# Shaping an antibody interface against a Campylobacter RCK domain protein

The target, an RCK N-terminal domain-containing protein from Campylobacter sputorum (possibly a single domain of it): MQIIGDRLINYEPLTYTKNPSNLHEHIVFDYDEKNIQLALNSNLKFSLIVNDSYEAIMANALGAKFIIIKNENIIHEIQNLATYYLFDSKIAMIVNDKNDILRAIKLRIDAVIYRRAIKNGNF

The starting antibody Fv: VH: EVQLLESGGGLVQPGGSLRLSCAASGFTFSKYEMSWVRQAPGKGLEWVSAINVKGGVAYYADSVKGRFTISRDNSKNTLYLQMNSLRAEDTAVYYCAREGLFAPLAFELWGRGTLVTVSS VL: QSVLTQPPSVSAAPGQKVTISCSGSSSNIEISFASWYQQLPGTAPKLLIYDNSKRASGIPDRFSGSKSGTSATLGITGLQTGDEADYYCGTFDFDAEAHVFGGGTKLTVL

In silico complex, binder last:
Amino acid sequence: MQIIGDRLINYEPLTYTKNPSNLHEHIVFDYDEKNIQLALNSNLKFSLIVNDSYEAIMANALGAKFIIIKNENIIHEIQNLATYYLFDSKIAMIVNDKNDILRAIKLRIDAVIYRRAIKNGNF
Amino acid sequence: EVQLLESGGGLVQPGGSLRLSCAASGFTFSKYEMSWVRQAPGKGLEWVSAINVKGGVAYYADSVKGRFTISRDNSKNTLYLQMNSLRAEDTAVYYCAREGLFAPLAFELWGRGTLVTVSS
Amino acid sequence: QSVLTQPPSVSAAPGQKVTISCSGSSSNIEISFASWYQQLPGTAPKLLIYDNSKRASGIPDRFSGSKSGTSATLGITGLQTGDEADYYCGTFDFDAEAHVFGGGTKLTVL
Repeated sequence: MQIIGDRLINYEPLTYTKNPSNLHEHIVFDYDEKNIQLALNSNLKFSLIVNDSYEAIMANALGAKFIIIKNENIIHEIQNLATYYLFDSKIAMIVNDKNDILRAIKLRIDAVIYRRAIKNGNF
Repeated sequence: EVQLLESGGGLVQPGGSLRLSCAASGFTFSKYEMSWVRQAPGKGLEWVSAINVKGGVAYYADSVKGRFTISRDNSKNTLYLQMNSLRAEDTAVYYCAREGLFAPLAFELWGRGTLVTVSS
Repeated sequence: QSVLTQPPSVSAAPGQKVTISCSGSSSNIEISFASWYQQLPGTAPKLLIYDNSKRASGIPDRFSGSKSGTSATLGITGLQTGDEADYYCGTFDFDAEAHVFGGGTKLTVL
């Protein structure tokens, strides 16, 4: 399990945006075809917030670094899908505390991202 | 025209061997996970084996492990099932099945099947 | 033996509604994706529902699917005589590393 944003583990900050740009090294945005096209055209490093299996499959095919799932009702089944199909993208759960980490361990999630690691991340 | 066509079925004695083929046409075969699913006469569907897009990872039902081998040749658009040490309970129609790209772990396209009969 | 449990048969009159249940487990339906297949007499199976509730291409909206806990349900409204078939649920079991099907349900339209 990869851990992003722990105080003892070096990490690159992620920046949440509604408008992809090359001003940030690693951008995070909601799944949106127009913004994805902008990110691809500019060769940006990006991660996507997705809401279903279709968006997760597309996010992996499009080369997202993390596939971020906020809906805990679907994260386990999408992680199982990613493991079965050997996704290059990592399924990521947003975490705030140790209890969130323990849930992610039980679900065998690829990555956890502390909310503090995402700038502008009150989404 | 998108289709799957099975061949190689027939009558074989217990302990014998048979190789099934499935010819794919009308789509890019190398992009799809593939399975074999069988149906004994008057019975339900039973999944037999699956193989990933590159052919390096295969899964088998417990009932066929060690006896059956799934393979694929992406250059020939063909899926194979090598069946060894055949038993009477292997008697079934064998279907070639393709997963959907956006239908995860579901069989979106099916062939018409080929009958395998294992009998003395 | 079926890993997934379905009723062996259901029946209803034309125009009515039926539901077909599929009981699975915490290693399959609960953490995986349910699918439903129609098999008309003498034909290969056809995908109706995938990803728990999504209709396959060309499937009318009177077919519906849902998942709750370890169970999946197929719903058919406005029954027609052409709906007489065997219906199978399917999923992937992550403990067994295997696709699994229900035993099938025969639908009779009276």

Binder residues carry the prefix H: (heavy chain) or L: (light chain), and target residues have none. Numbering is sequential along each chain. All structures and effects on binding were computed predictions, not measurements.

The starting site was helical. In CDR-H3, H:Phe102 lay against Tyr54, Ile57 and Met58, H:Pro104 against Ile57 and Leu81, and H:Leu105 against Tyr84 and Tyr85. The light chain covered a more polar region that included Ser53, His76, Glu77 and Asn80. Each trial mutated the best design so far, called the parent, and was compared with it.

## CDR-H3 and the neighboring loops

Trial 1 combined H:F102L, H:L105F and L:N52Y, and ranked far worse than the parent. No reliable complex was predicted. Leucine would offer Tyr54, Ile57 and Met58 less surface than the ring of H:Phe102, but the three mutations could not be judged separately.

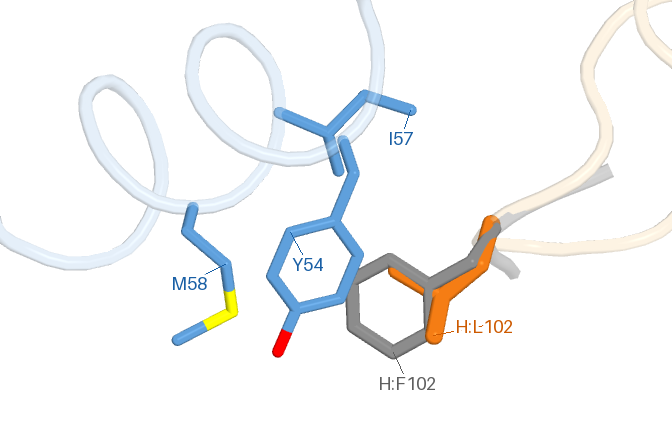
H:F102L overlaid on the parent's pose, with the old side chain gray, the new one orange, and target residues Tyr54, Ile57 and Met58 blue. In every panel, a dashed line is a polar contact in that particular model; the text goes by what most predictions agree on, which may be fewer bonds.

In trial 2, L:S32Y with L:E97S scored far below the parent. L:Ser32 had only grazed Glu77, and L:Glu97 had no consistent partner, so the old contacts did not explain why the binder's placement became uncertain.

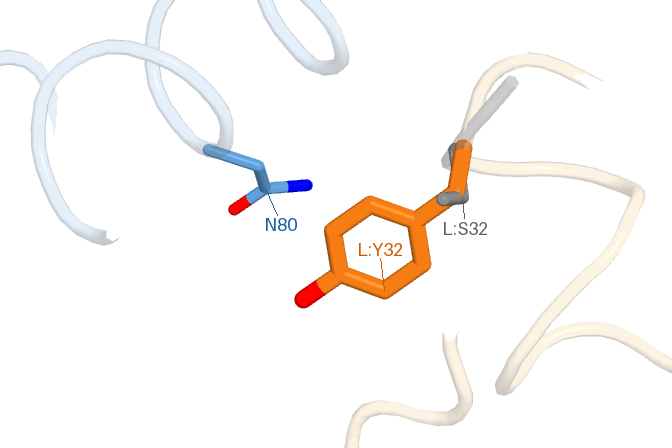
L:S32Y overlaid on the parent's pose, near Asn80.

Trial 3 paired H:L105F with H:E108D and was computed to be strongly unfavorable. H:Leu105 had rested on both Tyr84 and Tyr85, with a backbone hydrogen bond to the latter, while H:Glu108 made no lasting contact. The variant gave no dependable structure in which to assess the larger ring.

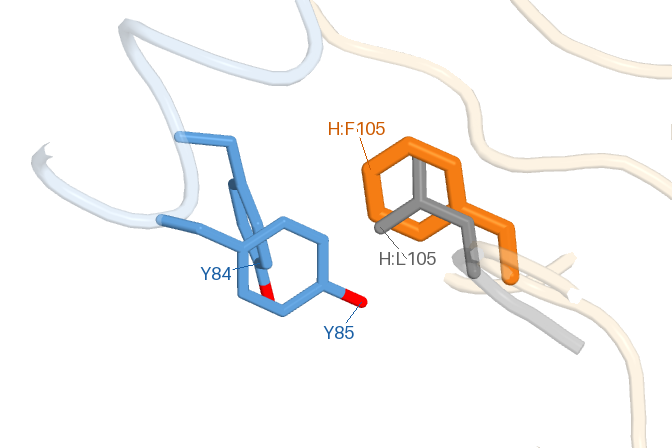
H:L105F beside Tyr84 and Tyr85.

Trial 4, H:L105F with L:N28I, also ranked far worse. Again the docking was uncertain, and again only H:Leu105 had been a contact residue. This suggested that phenylalanine was poorly tolerated in these surroundings.

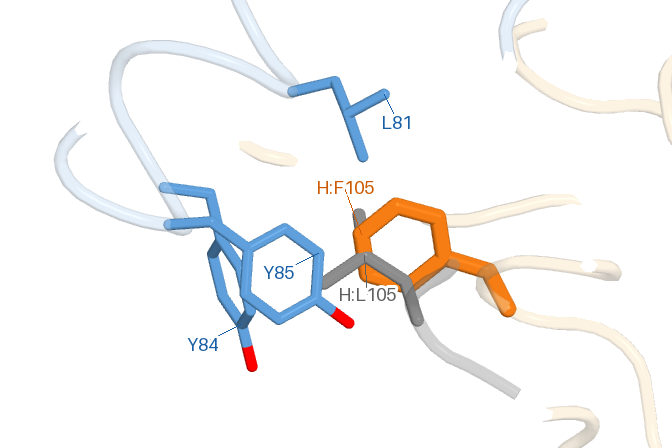
H:L105F with Leu81, Tyr84 and Tyr85.

Trial 5 introduced H:G100S, H:L101F and L:E97N, which scored far below the parent and gave no convincing complex. The original residues had contributed just a glancing contact between H:Leu101 and Ile57. Replacing glycine might have altered the shape of CDR-H3, but the contacts offered no explanation.

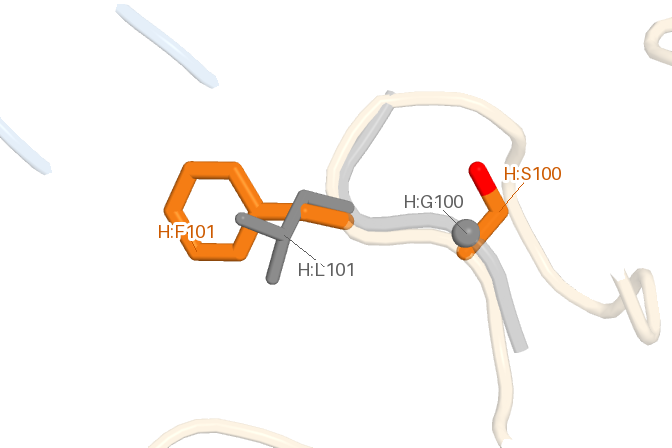
H:G100S and H:L101F, with no target residue close enough to draw.

In trial 6, H:L105F and L:I31R were computed to be highly unfavorable. L:Ile31 had lain against His76 and hydrogen-bonded through its backbone to Asn80. A long, charged arginine may have suited that spot poorly, although no trustworthy pose emerged to show it.

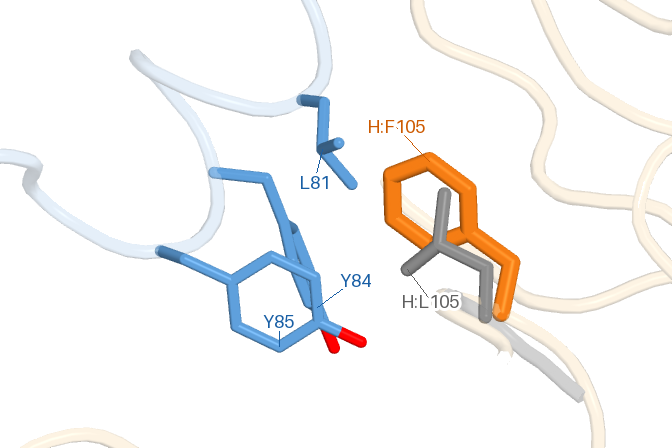
H:L105F overlaid on the parent's pose, with Leu81, Tyr84 and Tyr85.

## Around Tyr84 and Tyr85

Trial 7 combined H:N52L, H:L105F and L:N52Y, ranked better, and became the parent. Whereas H:Asn52 had made no stable contact, leucine met Tyr84 and Leu86, and nearby H:Lys54 gained packing on Leu86, a hydrogen bond to its backbone and a salt bridge to Asp88. H:Phe105 kept the old leucine's contacts, while the longer L:Tyr52 formed a hydrogen bond to Glu77, which asparagine had only brushed.

Two of these mutations had appeared in trial 1. The difference therefore lay in adding H:Leu52, keeping H:Phe102, or both.

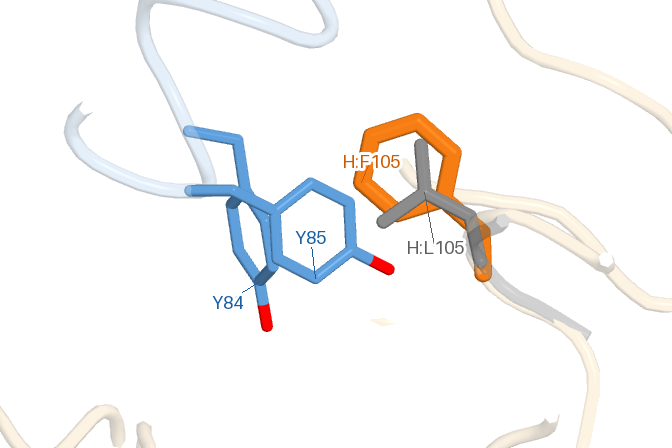
H:L105F against Tyr84 and Tyr85.

Trial 8 made H:F102W, H:P104L and L:H99I, and scored far below its parent. The binder could no longer be placed reliably. Tryptophan may have crowded the Tyr54 patch, losing the proline beside Leu81 may have loosened the loop, and an isoleucine side chain could not reproduce the hydrogen bond from L:His99 to Tyr84.

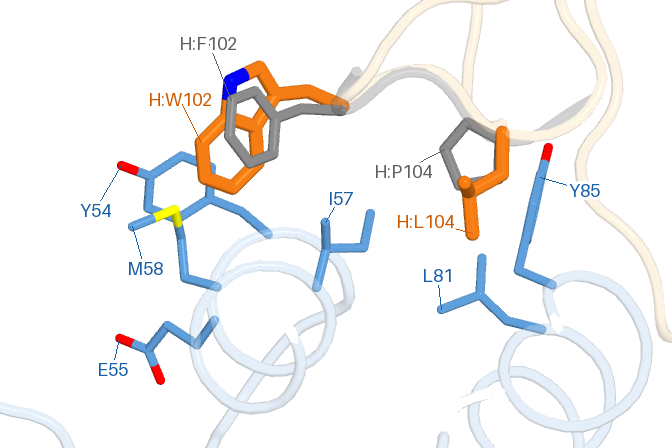
H:F102W and H:P104L overlaid on the parent's pose, with Tyr54, Ile57, Met58, Leu81 and Tyr85.

In trial 9, H:E33N, H:V57K and L:E97S were computed to be favorable and were carried forward. H:Asn33 largely withdrew from Tyr85, H:Lys57 kept valine's contact with Leu86, and L:Ser97 still had no regular partner. H:Tyr59 gained a hydrogen bond to the Tyr84 backbone as H:Lys54 lost its own to the Leu86 backbone. Removing two acids and adding a lysine may have suited a site bearing Glu77 and Asp88.

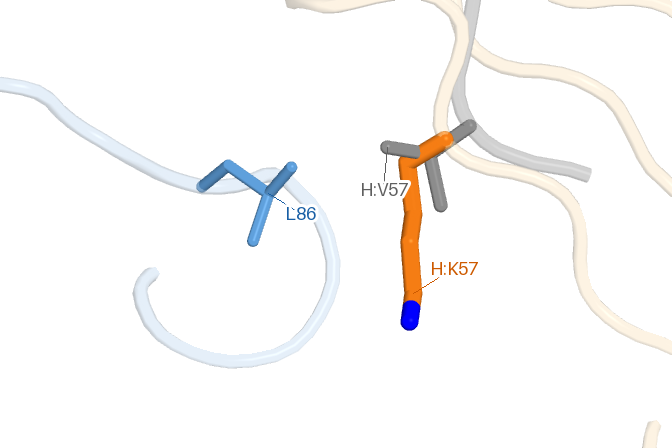
H:V57K beside Leu86.

## The helical face from Tyr54 to Tyr85

Trial 10, comprising H:F102N, L:F92L and L:F94L, ranked far worse. It removed rings from the Tyr54 patch, Tyr84 and Asn80 respectively, and left the binding mode unresolved. Small, polar asparagine was plausibly a poor match for Ile57 and Met58.

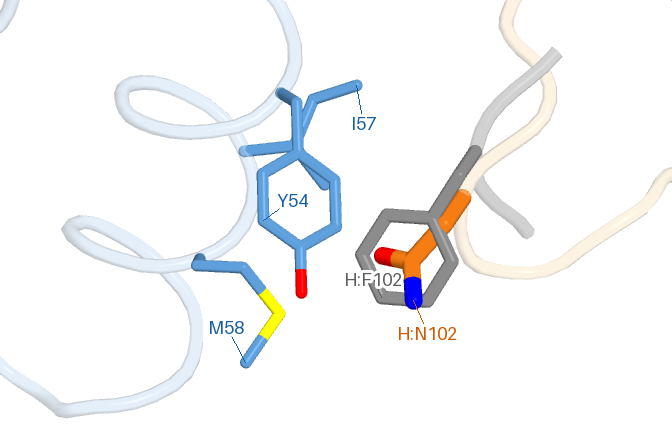
H:F102N with Tyr54, Ile57 and Met58.

With H:P104I and H:F105V, trial 11 scored far below the parent and yielded no credible pose. The proline had covered Leu81, and the phenylalanine Tyr84 and Tyr85. Two adjacent β-branched residues may have distorted the backbone that hydrogen-bonded to Tyr85.

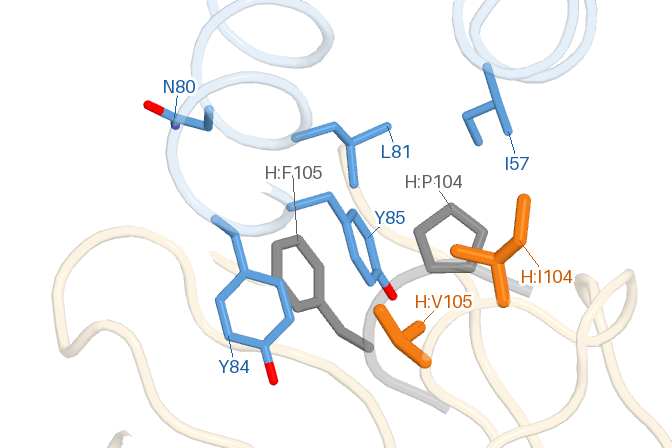
H:P104I and H:F105V with Ile57, Asn80, Leu81, Tyr84 and Tyr85.

Trial 12 introduced L:I29G and L:A98T, scored above the parent, and replaced it. Neither position engaged the target steadily, before or after. Elsewhere, H:Pro104 gained contacts with Ile57 and Tyr85, while H:Leu52 and H:Lys57 left Leu86 and H:Tyr59 lost its hydrogen bond. Any benefit was presumably indirect, perhaps through loop conformation.

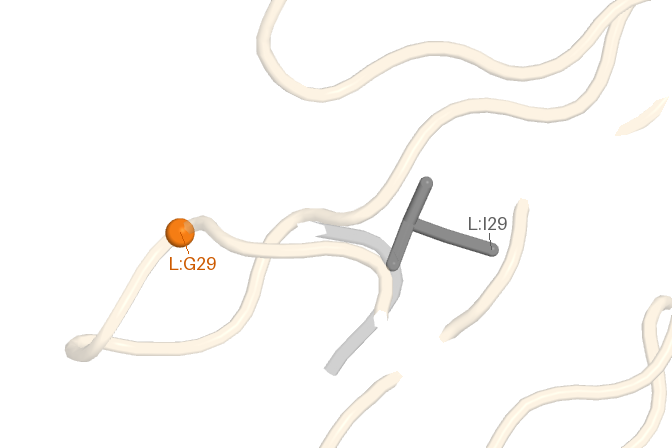
L:I29G, with the earlier binder overlaid on the new pose and no target residue within drawing range.

In trial 13, H:N33D with L:F33W ranked far worse. L:Phe33 had rested on Glu77 and Leu81, whereas tryptophan lay against Ser53, Tyr54 and Ile57. H:Asp33 still only skimmed Tyr85 but restored a negative charge. Either change could have been responsible, and the renewed contact of H:Lys57 with Leu86 and hydrogen bond from H:Tyr59 did not compensate.

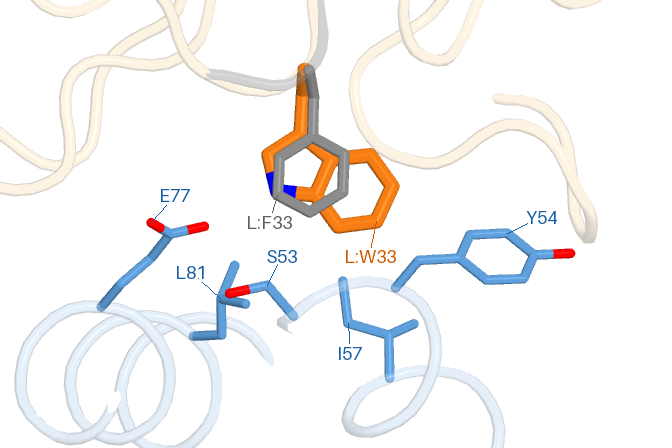
L:F33W with Ser53, Tyr54, Ile57, Glu77 and Leu81, the earlier binder overlaid on the new pose.

## From His76 to Leu86

Trial 14 joined the reversion H:L52N to L:A96R and was computed to be strongly unfavorable, with no well-defined complex. H:Leu52 had contacted Tyr84 and Tyr85, while L:Ala96 had no steady role at the interface. The result agreed with trial 7 in suggesting a nonpolar preference at H:52, although the arginine could also have mattered.

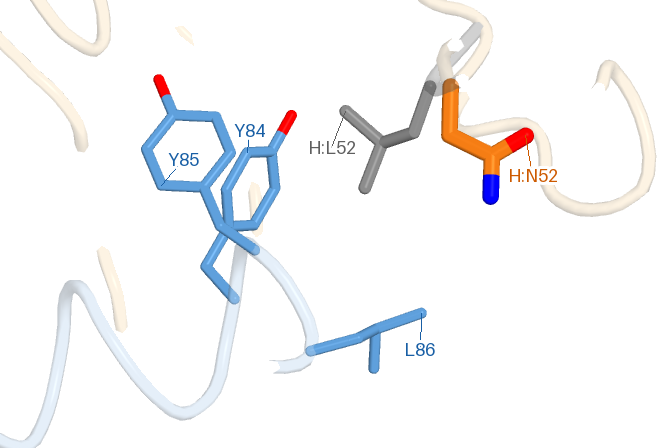
H:L52N overlaid on the parent's pose, with Tyr84, Tyr85 and Leu86.

Trial 15 made H:N33T, L:S32K and L:F94Y, and scored far below the parent. Of the original residues, only L:Phe94 had a substantial contact, with Asn80. Lysine near Glu77 might have formed a salt bridge, but the pose was too uncertain to show one or to explain the loss.

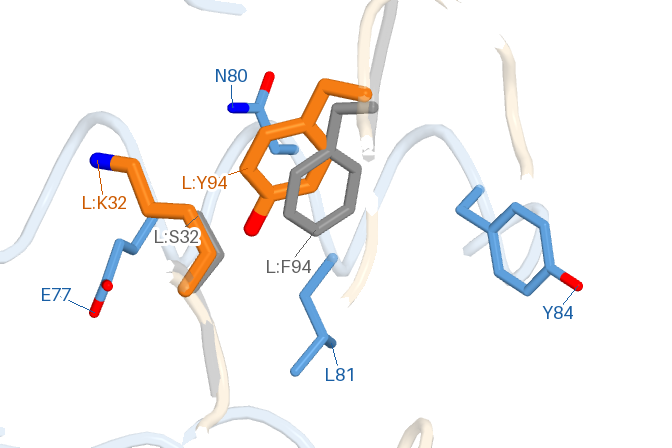
L:S32K and L:F94Y overlaid on the parent's pose, with Glu77, Asn80, Leu81 and Tyr84.

In trial 16, H:Y59V, H:F105S and L:F94L ranked worse. H:Val59 and L:Leu94 still reached Tyr84 and Asn80 respectively. H:Ser105 retained the backbone hydrogen bond to Tyr85 but gave up the packing against Leu81, Tyr84 and Tyr85. That lost burial probably outweighed new hydrogen bonds to Tyr84 from H:Lys57 and L:His99.

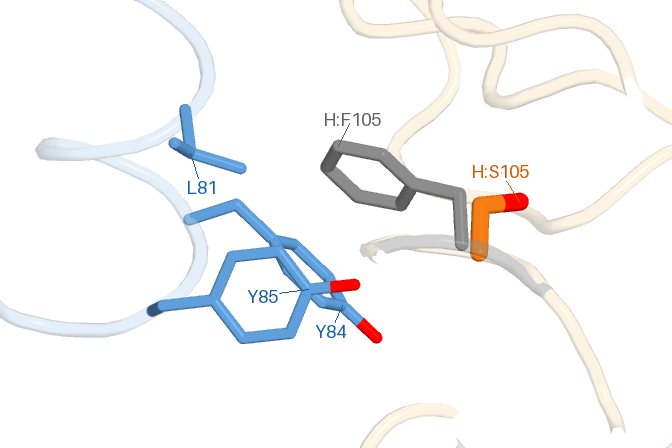
H:F105S with Leu81, Tyr84 and Tyr85.

Trial 17 paired L:S32Y with L:F92I, ranked better, and was kept. Where serine had scarcely reached Glu77, tyrosine spread across His76 and Glu77, and L:Ile92 preserved the contact with Tyr84. H:Leu52 and H:Lys57 returned to Leu86, and H:Tyr59 regained its hydrogen bond. Because L:S32Y had also been in the unfavorable trial 2, any benefit from it apparently depended on the surrounding sequence.

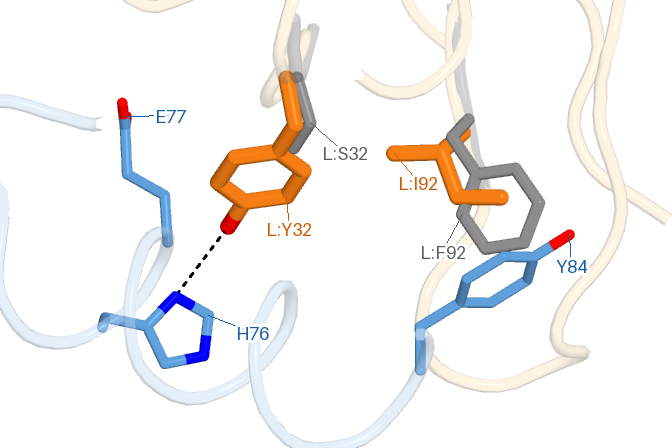
L:S32Y and L:F92I with His76, Glu77 and Tyr84.

## The whole interface

The best design came from trial 17, also carried the mutations of trials 7, 9 and 12, and ranked far better than the start, with a confidently predicted interface.

Its sequence: VH: EVQLLESGGGLVQPGGSLRLSCAASGFTFSKYNMSWVRQAPGKGLEWVSAILVKGGKAYYADSVKGRFTISRDNSKNTLYLQMNSLRAEDTAVYYCAREGLFAPFAFELWGRGTLVTVSS VL: QSVLTQPPSVSAAPGQKVTISCSGSSSNGEIYFASWYQQLPGTAPKLLIYDYSKRASGIPDRFSGSKSGTSATLGITGLQTGDEADYYCGTIDFDASTHVFGGGTKLTVL

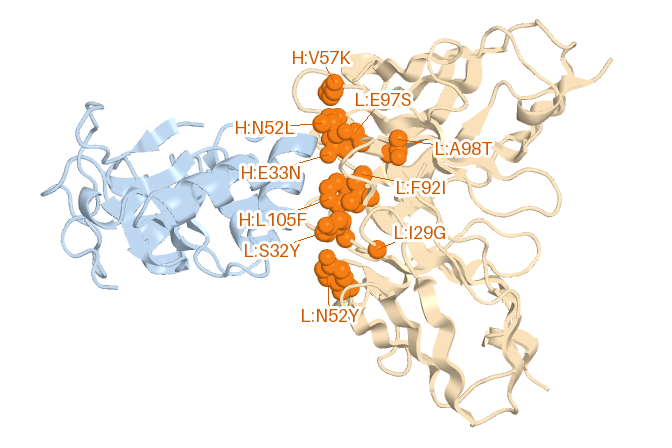
The final complex, with the target pale blue, the binder pale orange, and side chains that differ from the start as orange spheres.

The predictions favored a nonpolar CDR-H3 core, with H:Phe102 on Tyr54, Ile57 and Met58, H:Pro104 on Ile57, Leu81 and Tyr85, and a large hydrophobic residue at H:105 against Tyr84 and Tyr85. Phenylalanine at H:105 fared well only in designs that also had H:Leu52. That leucine, H:Tyr59 and L:Ile92 helped enclose Tyr84, while H:Glu99 and L:His99 supplied hydrogen bonds to Tyr85 and Tyr84 respectively.

At the rim, the predictions favored aromatic residues at L:32, L:33 and L:52 around Glu77, with L:Phe94 against Asn80 and L:Asp51 hydrogen-bonded to Ser53. Lysines at H:54 and H:57 lay along Leu86, the former also pairing with Asp88.

They disfavored designs that replaced H:Phe102 or H:Pro104, shrank H:105 to valine or serine, or put tryptophan at L:33. Because every trial changed more than one residue, these preferences applied most securely to the combinations tested.